Fitting a minibinder to a NUDIX hydrolase from Paracoccus

The surface covered by the binder began with a helical stretch near the target's N-terminus, rich in leucine and arginine, and continued across neighbouring strands and loops. The target was a NUDIX hydrolase from Paracoccus, possibly just one domain of it, and the binder was a helical protein of 77 residues.

Target sequence: MTDPLTDRLRGWLGTLLGRRPSGLQVGALCVDALTGHVLLVTTRRTGSWTIPRGWPMSGRSMAGAAQQEALEEAGARGEIAEAAMGRYRYKKKLGAGLTQPVIVQVHLMQVTTLERKYRERGQRQRAWLTPEEAADRVAPPGLKALICGLAPAQEGTPLPCARKR

Starting binder: HEGEPSLEEYKEAYNEIKSKLEFALSYKPPSKEVKEKMKRIEELYEEIMKNGPSQRTWDKILQTAVEIIEILEKQSQ

A model of the two together, with the target as the first chain:
Amino acid sequence: MTDPLTDRLRGWLGTLLGRRPSGLQVGALCVDALTGHVLLVTTRRTGSWTIPRGWPMSGRSMAGAAQQEALEEAGARGEIAEAAMGRYRYKKKLGAGLTQPVIVQVHLMQVTTLERKYRERGQRQRAWLTPEEAADRVAPPGLKALICGLAPAQEGTPLPCARKR
Amino acid sequence: HEGEPSLEEYKEAYNEIKSKLEFALSYKPPSKEVKEKMKRIEELYEEIMKNGPSQRTWDKILQTAVEIIEILEKQSQ
């Protein structure tokens, strides 16, 4: 249980976060060109599956920042597209039941090397997954849709990555 | 509006956060840990004003404010 002033502070901060413009992050949708598999990582705080992502970096383009996040969070090196592939929204958990709305600008990255040692090794899990498996693992609907864009769509199928098998 | 907030937008948000935190802490003296976090928030804000807009630094302000809330919640159990 919390005291009333703390509850009001939490409520007010939640209102401020919802009233301000969404944050803008950058992320790398990492793909192995040979298999078509997608590389996902877990978040450090909640263990949720996502693409490597983070805040823009001074002195780097948006694509360059996405490339750096892929290296730091997943150990992935490769060629990143300068043009954004698309965007998705998610709510970033801050703690105390608070979230911040965030838009992620996504850049497609073709992975050429997966490092065994990297900055956040041991803090995050990583996994290669088919586009279908990856879309199932991530929560944001917009991220599911971007991942499904890596696989051919079947006409008349409303489900993300509804390629049957 | 999806771009980097202006310095004025950061200033307005910071002033709102500072005012609300000070109000929530006004009914009893804050712990040493809470005082240090309040000072950390001010230092991070000064970094933004000195070096220019930074969502990364702003995220640290938000995280520190949330840590204060978490401390207050534990104290009220």
């Amino acid at each position: 249980m919390t005291d009333p002033l703390t509850d009001r502070l939490r409520g007010w901060l939640g209102t401020l976060l919802g009233r301000r413009p969404s944050g803008l992050q950058v992320g790398a949708l990492c793909v192995d060109a040979l298999t078509g598999h997608v590389l996902l990582v877990t978040t450090r705080r909640t263990g949720s599956w996502t693409i490597p992502r983070g805040w823009p970096m001074s002195g780097r383009s948006m694509a360059g920042a996405a490339q750096q996040e892929a290296l730091e969070e997943a150990g992935a090196r490769g060629e990143i597209a300068e043009a954004a592939m698309g965007r998705y929204r998610y709510k970033k958990k801050l703690g105390a039941g608070l979230t911040q709305p965030v838009i992620v600008q996504v850049h497609l990255m073709q992975v050429t090397t997966l490092e065994r040692k990297y900055r956040e090794r041991g803090q995050r899990q990583r996994a290669w997954l088919t586009p279908e498996e990856a879309a199932d693992r991530v929560a944001p609907p917009g991220l599911k849709a971007l991942i499904c864009g890596l696989a051919p769509a079947q006409e008349g199928t409303p489900l993300p990555c509804a390629r049957k098998r | 509006h999806e771009g980097e907030p202006s310095l004025e937008e950061y200033k307005e948000a910071y002033n709102e956060i500072k005012s609300k935190l000070e109000f929530a802490l006004s009914y009893k003296p804050p712990s040493k840990e809470v005082k240090e976090k309040m000072k950390r928030i001010e230092e991070l804000y000064e970094e933004i004003m000195k070096n220019g807009p930074s969502q990364r630094t702003w995220d640290k302000i938000l995280q520190t404010a949330v840590e204060i809330i978490e401390i207050l919640e534990k104290q009220s159990q």

Every structure and binding effect here came from computation, and none from measurement. The binder met the target mainly through its first and third helices. Each variant was built on the best design so far, the incumbent, and judged against it.

For the variant with Y27L and I69W, the predicted strength of binding shrank sharply. In the starting binder, Tyr27 had rested on the target's Leu5, and Ile69 on the target's Leu9. The variant could not be placed on the target with any confidence, so there were no new contacts to read. A bulky tryptophan may have crowded the interface, or leucine may have been a poor substitute for the tyrosine ring, but the two effects could not be separated. The starting design stayed.

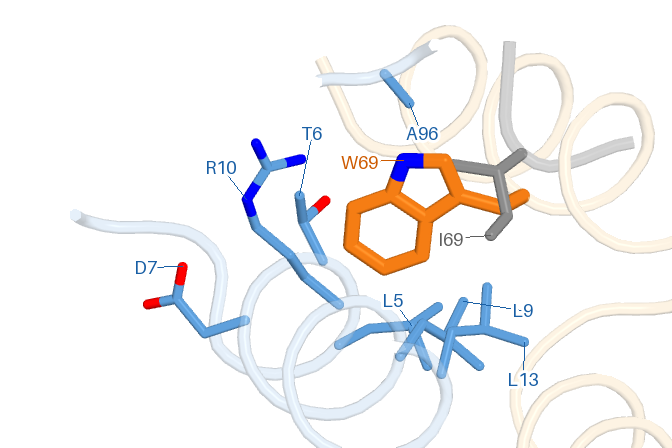
I69W near the target's Leu9, Arg10 and Leu13, with the old side chain gray, the new one orange and target residues blue. Here and below, any dashes link polar atoms that lie close in one sampled model; a bond that most other predictions lack is treated as absent in the text.

Carrying G3F and E73D, the binder was predicted to attach more firmly. Gly3, in its opening loop, had made no lasting contact, whereas phenylalanine lay against the target's Leu24 and Ile103. In the third helix, the shorter Asp73 kept the salt bridge that Glu73 had made with the target's Arg10. The new hydrophobic contact was a plausible source of the gain, though neither change was tested alone. Both went into the new incumbent.

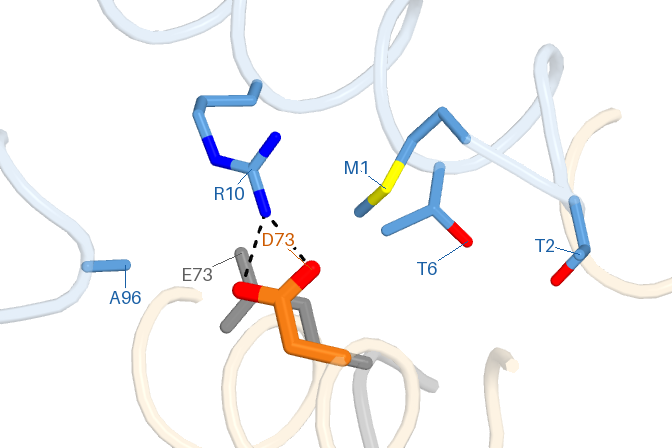
E73D with the target's Thr6 and Arg10.

By the model's reckoning, the L62F variant was a weaker binder than the incumbent. Leu62, in the third helix, had touched the target's Leu17, and phenylalanine reached the target's Leu13, Leu16 and Arg20 as well. Wider contact thus brought no benefit. The ring may have fitted awkwardly, but the contacts did not explain the loss, and leucine stayed.

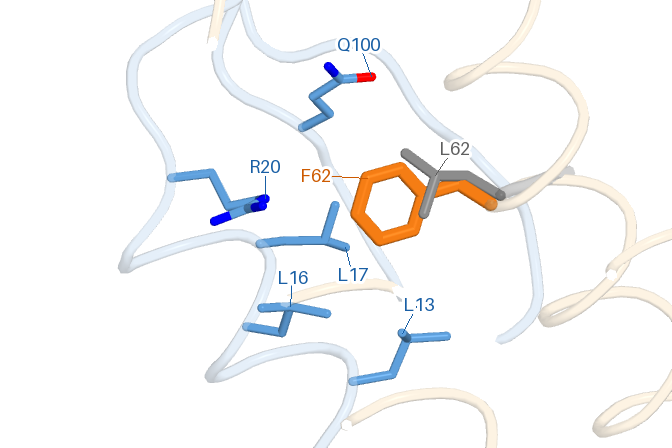
L62F among the target's Leu13, Leu16, Leu17 and Arg20.

With D59E, the computed strength of binding fell. Asp59, in the third helix, had lain against the target's Trp55 and hydrogen-bonded to it. Glutamate did the same and added a salt bridge to the target's Lys92, while the binder's Ile69 lost touch with the target's Ala96. Perhaps the longer side chain shifted the helix, at a cost the new bridge could not repay. The change was dropped.

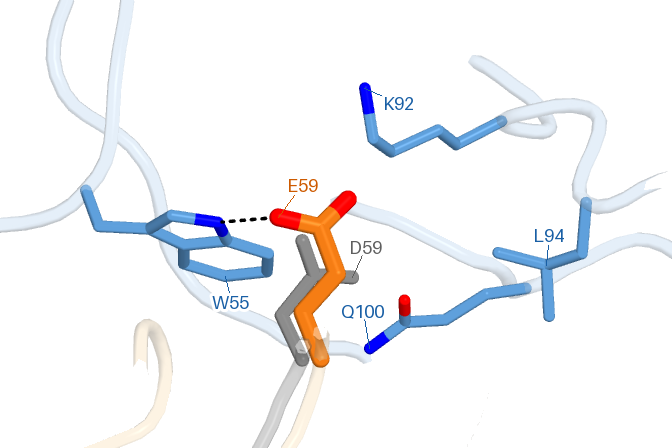
D59E beside the target's Trp55 and Lys92.

Carrying Q55V, the binder was expected to hold the target less firmly. Gln55, early in the third helix, had touched the target's Trp55 and hydrogen-bonded to the backbone of the target's Leu24. Valine kept the tryptophan contact, but its side chain cannot form hydrogen bonds. That loss probably outweighed a new contact between the binder's Phe3 and the target's Arg87, and glutamine was retained.

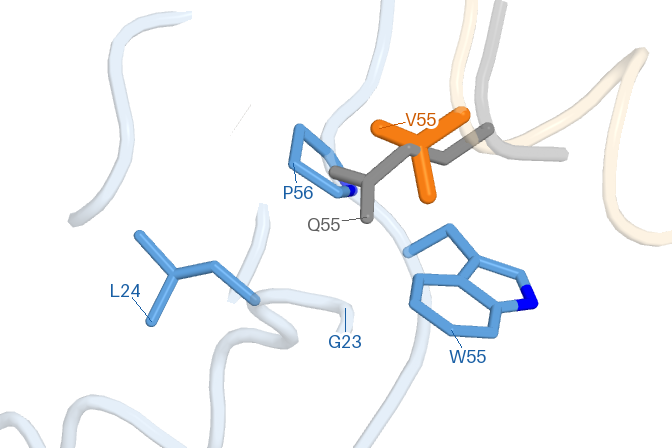
Q55V near the target's Leu24 and Trp55.

The variant with L21M and L72Q was, in the model, about as good a binder as the incumbent. Methionine in the first helix met the target's Leu9, and glutamine in the third met the target's Thr6, just as the leucines had. Elsewhere, the binder's His1 reached the target's Leu24, and the binder's Glu70 lost its hydrogen bond to the backbone of the target's Ala96. Both positions seemed tolerant, but neither change was kept.

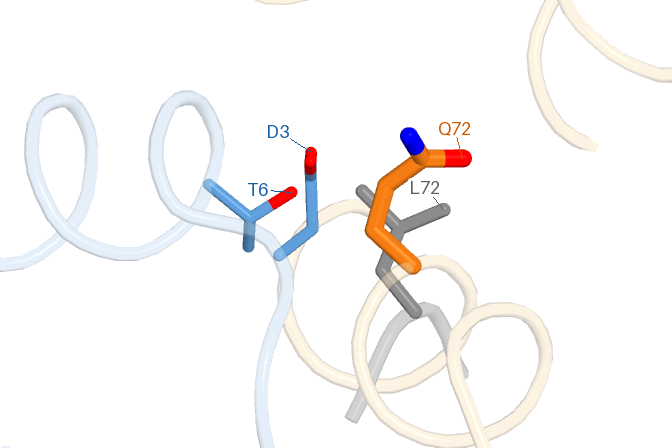
L72Q beside the target's Asp3 and Thr6.

For the F23I variant, the predicted strength of binding persisted. Phe23, in the first helix, had leaned on the target's Leu5, which the smaller isoleucine only grazed. That contact apparently contributed little, and the incumbent stood.

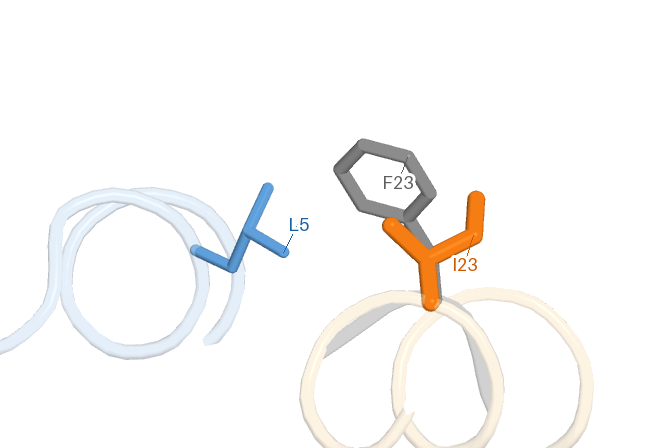
F23I next to the target's Leu5.

With A24V, the binder was modelled as attaching more firmly. Ala24, in the first helix, had touched only the target's Leu9, while valine reached both Leu5 and Leu9. The binder's Ile17 also gained contact with the target's Leu13, and the binder's Lys28 settled against the target's Asp3 in a salt bridge. A little more hydrocarbon probably filled the space by the leucines and seated the helix better. This variant became the incumbent.

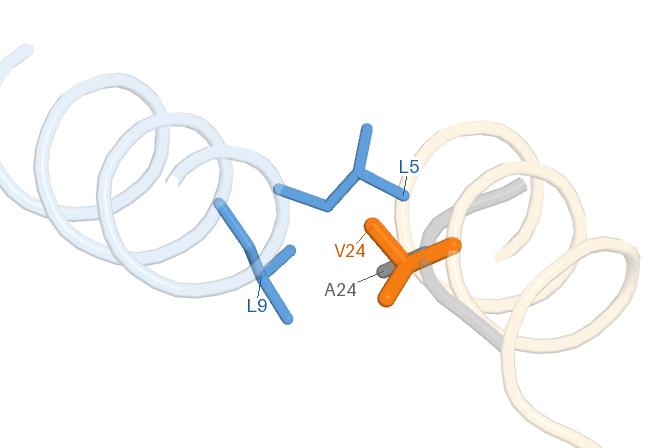
A24V with the target's Leu5 and Leu9.

By the model's estimate, E16R with T57I made a weaker binder than the incumbent. Glu16, in the first helix, had lain on the target's Trp12 and formed a salt bridge with the target's Arg19. Arginine still met the tryptophan, but put positive charge near Arg19. The binder's position 57 had no stable contact before or after. The charge reversal was therefore the likelier cause, though this pair could not establish it. Both changes were discarded.

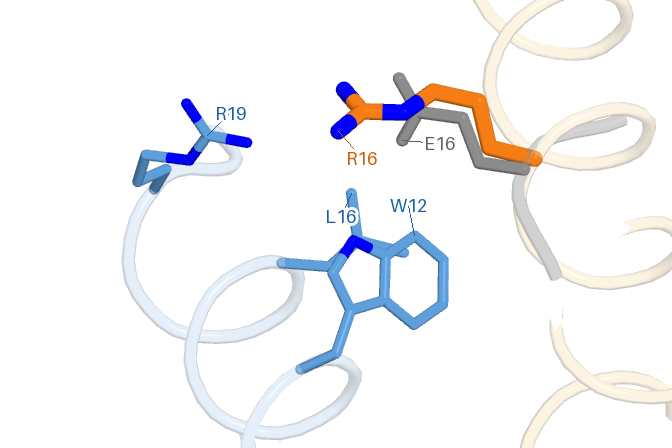
E16R near the target's Trp12, Leu16 and Arg19.

For the variant with L21I and K28I, predicted binding held roughly steady. The binder's Ile21 took over the contact with the target's Leu9. In the loop after the first helix, Ile28 gave up the lysine's salt bridge and merely brushed the target's Asp3, Leu5 and Thr6. The binder's Asp73 also came near the target's similarly charged Asp7. Together these shifts made little difference, and the incumbent remained.

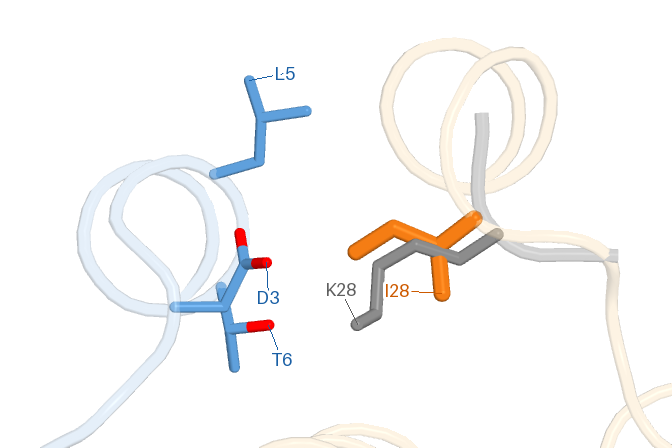
K28I near the target's Asp3, Leu5 and Thr6.

Carrying E16K and Q55Y, the binder was predicted to attach less firmly. Its Lys16 stayed on the target's Trp12, but faced the target's Arg19 with a like charge. Its Tyr55 spread over the target's Gly23, Leu24, Trp55 and Pro56 without the glutamine's backbone hydrogen bond. The binder's Arg56 also lost its hydrogen bond to the backbone of the target's Trp55, although the binder's Glu9 gained a salt bridge to the target's Arg20. Either change could have been responsible, and neither was kept.

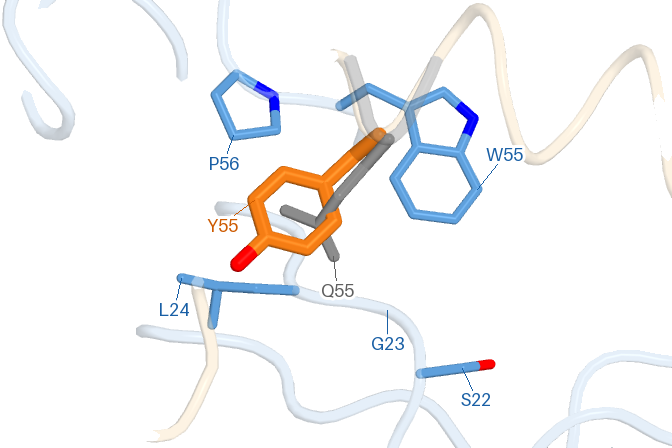
Q55Y beside the target's Gly23, Leu24, Trp55 and Pro56.

By the model's reckoning, K28I alone gave about as good a binder as the incumbent. The salt bridge to the target's Asp3 gave way to hydrophobic contact with the target's Leu5, and the binder's Ala13 met the target's Arg20. The bridge thus seemed replaceable, and was unlikely to be the whole reason A24V had helped. Lysine stayed.

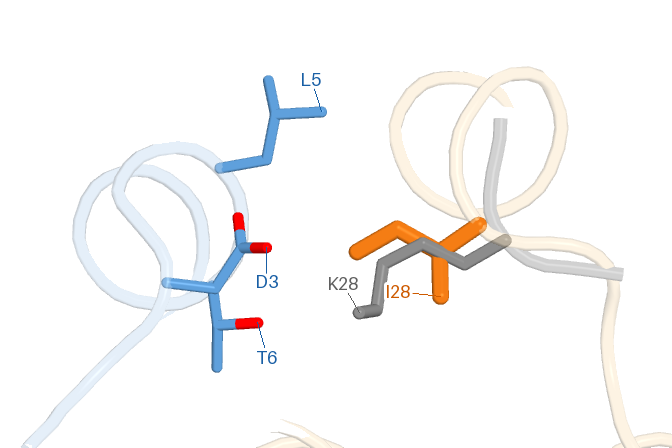
K28I with the target's Asp3, Leu5 and Thr6.

For the Q63G variant, the computed strength of binding was essentially unchanged. Gln63, in the third helix, had only skimmed the target's Lys92 and Leu94, and glycine made no persistent contact. The side chain apparently added little to the interface, but removing it gained nothing, so the change was left behind.

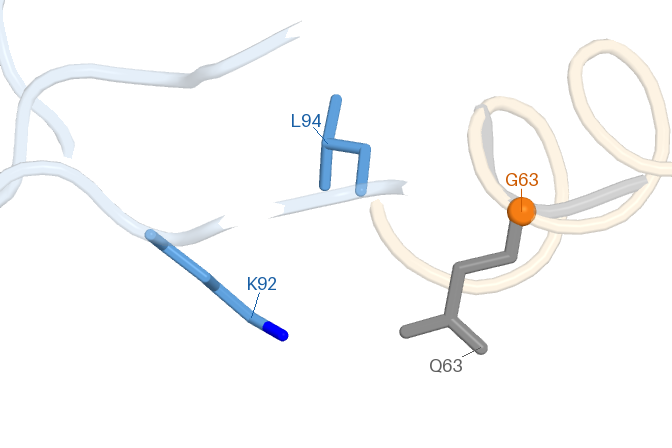
Q63G near the target's Lys92 and Leu94.

Carrying E16R alone, the binder was expected to attach less firmly. Arginine again lay on the target's Trp12, and the salt bridge to the target's Arg19 was gone. This time no close approach of like charges appeared, suggesting that losing the attraction was enough. That reading fitted every variant with a basic residue at the binder's position 16, and glutamate was retained.

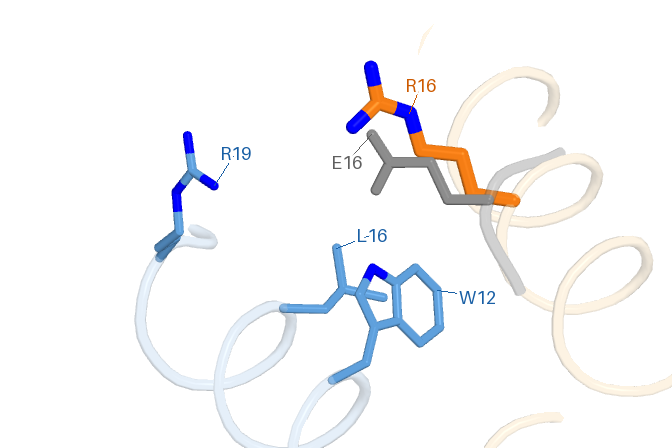
E16R with the target's Trp12 and Arg19.

The variant with R56Y and L72K came out of the model as a weaker binder than the incumbent. Arg56, in the third helix, had lain on the target's Trp55, hydrogen-bonded to its backbone and paired with the target's Glu69. Tyrosine kept only the contact with the tryptophan. The binder's Lys72 still met the target's Thr6, while its Lys28 parted from the target's Asp3. Losing the arginine's polar bonds was the likelier cause, though it was not isolated. The incumbent stood.

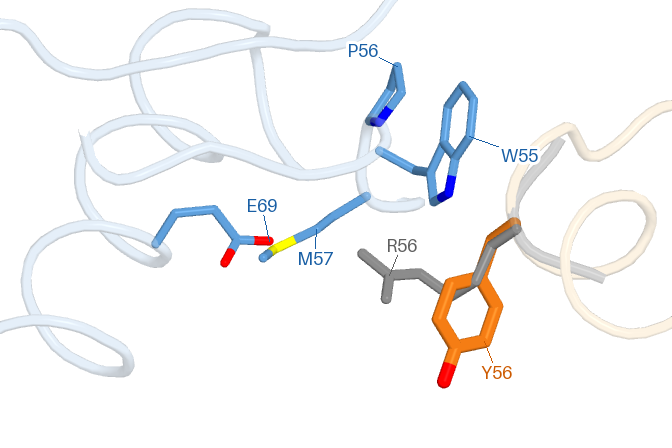
R56Y near the target's Trp55 and Glu69.

The best design overall carried G3F, A24V and E73D. It had a confidently modelled interface and was predicted to bind far better than the starting design.

Final binder: HEFEPSLEEYKEAYNEIKSKLEFVLSYKPPSKEVKEKMKRIEELYEEIMKNGPSQRTWDKILQTAVEIIEILDKQSQ

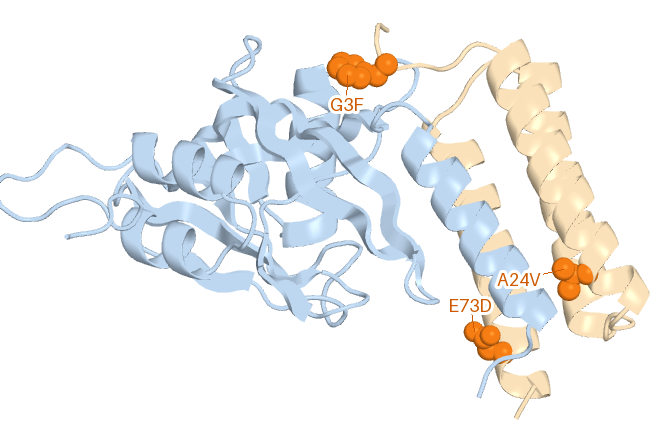
The whole final complex, with the target pale blue, the binder pale orange and the side chains that differ from the start as orange spheres.

The predictions favored modest hydrophobic side chains along the target's leucine-rich helix: valine at binder position 24 against Leu5 and Leu9, and leucine over phenylalanine at 62 against Leu17. The binder's Ile17, Leu21, Tyr27 and Ile69 completed that surface, and replacing the last two together with leucine and tryptophan was the most damaging step. The preferred design also had phenylalanine at 3, on the target's Leu24 and Ile103, and aspartate at 73, facing the target's Arg10, a pair supported only jointly.

Around those contacts, the predictions favored specific polar partners. Binder position 16 called for glutamate opposite the target's Arg19, with basic residues best avoided. Near the target's Trp55, the favored binder residues were glutamine at 55 for its backbone hydrogen bond, the short aspartate at 59 and, less certainly, arginine at 56 to reach the target's Glu69. Binder positions 21, 23, 28, 63 and 72 appeared to allow some substitution. Extra contacts alone did not ensure stronger predicted binding, and designs that gave up the polar bonds at 16, 55 or 56 consistently fared worse.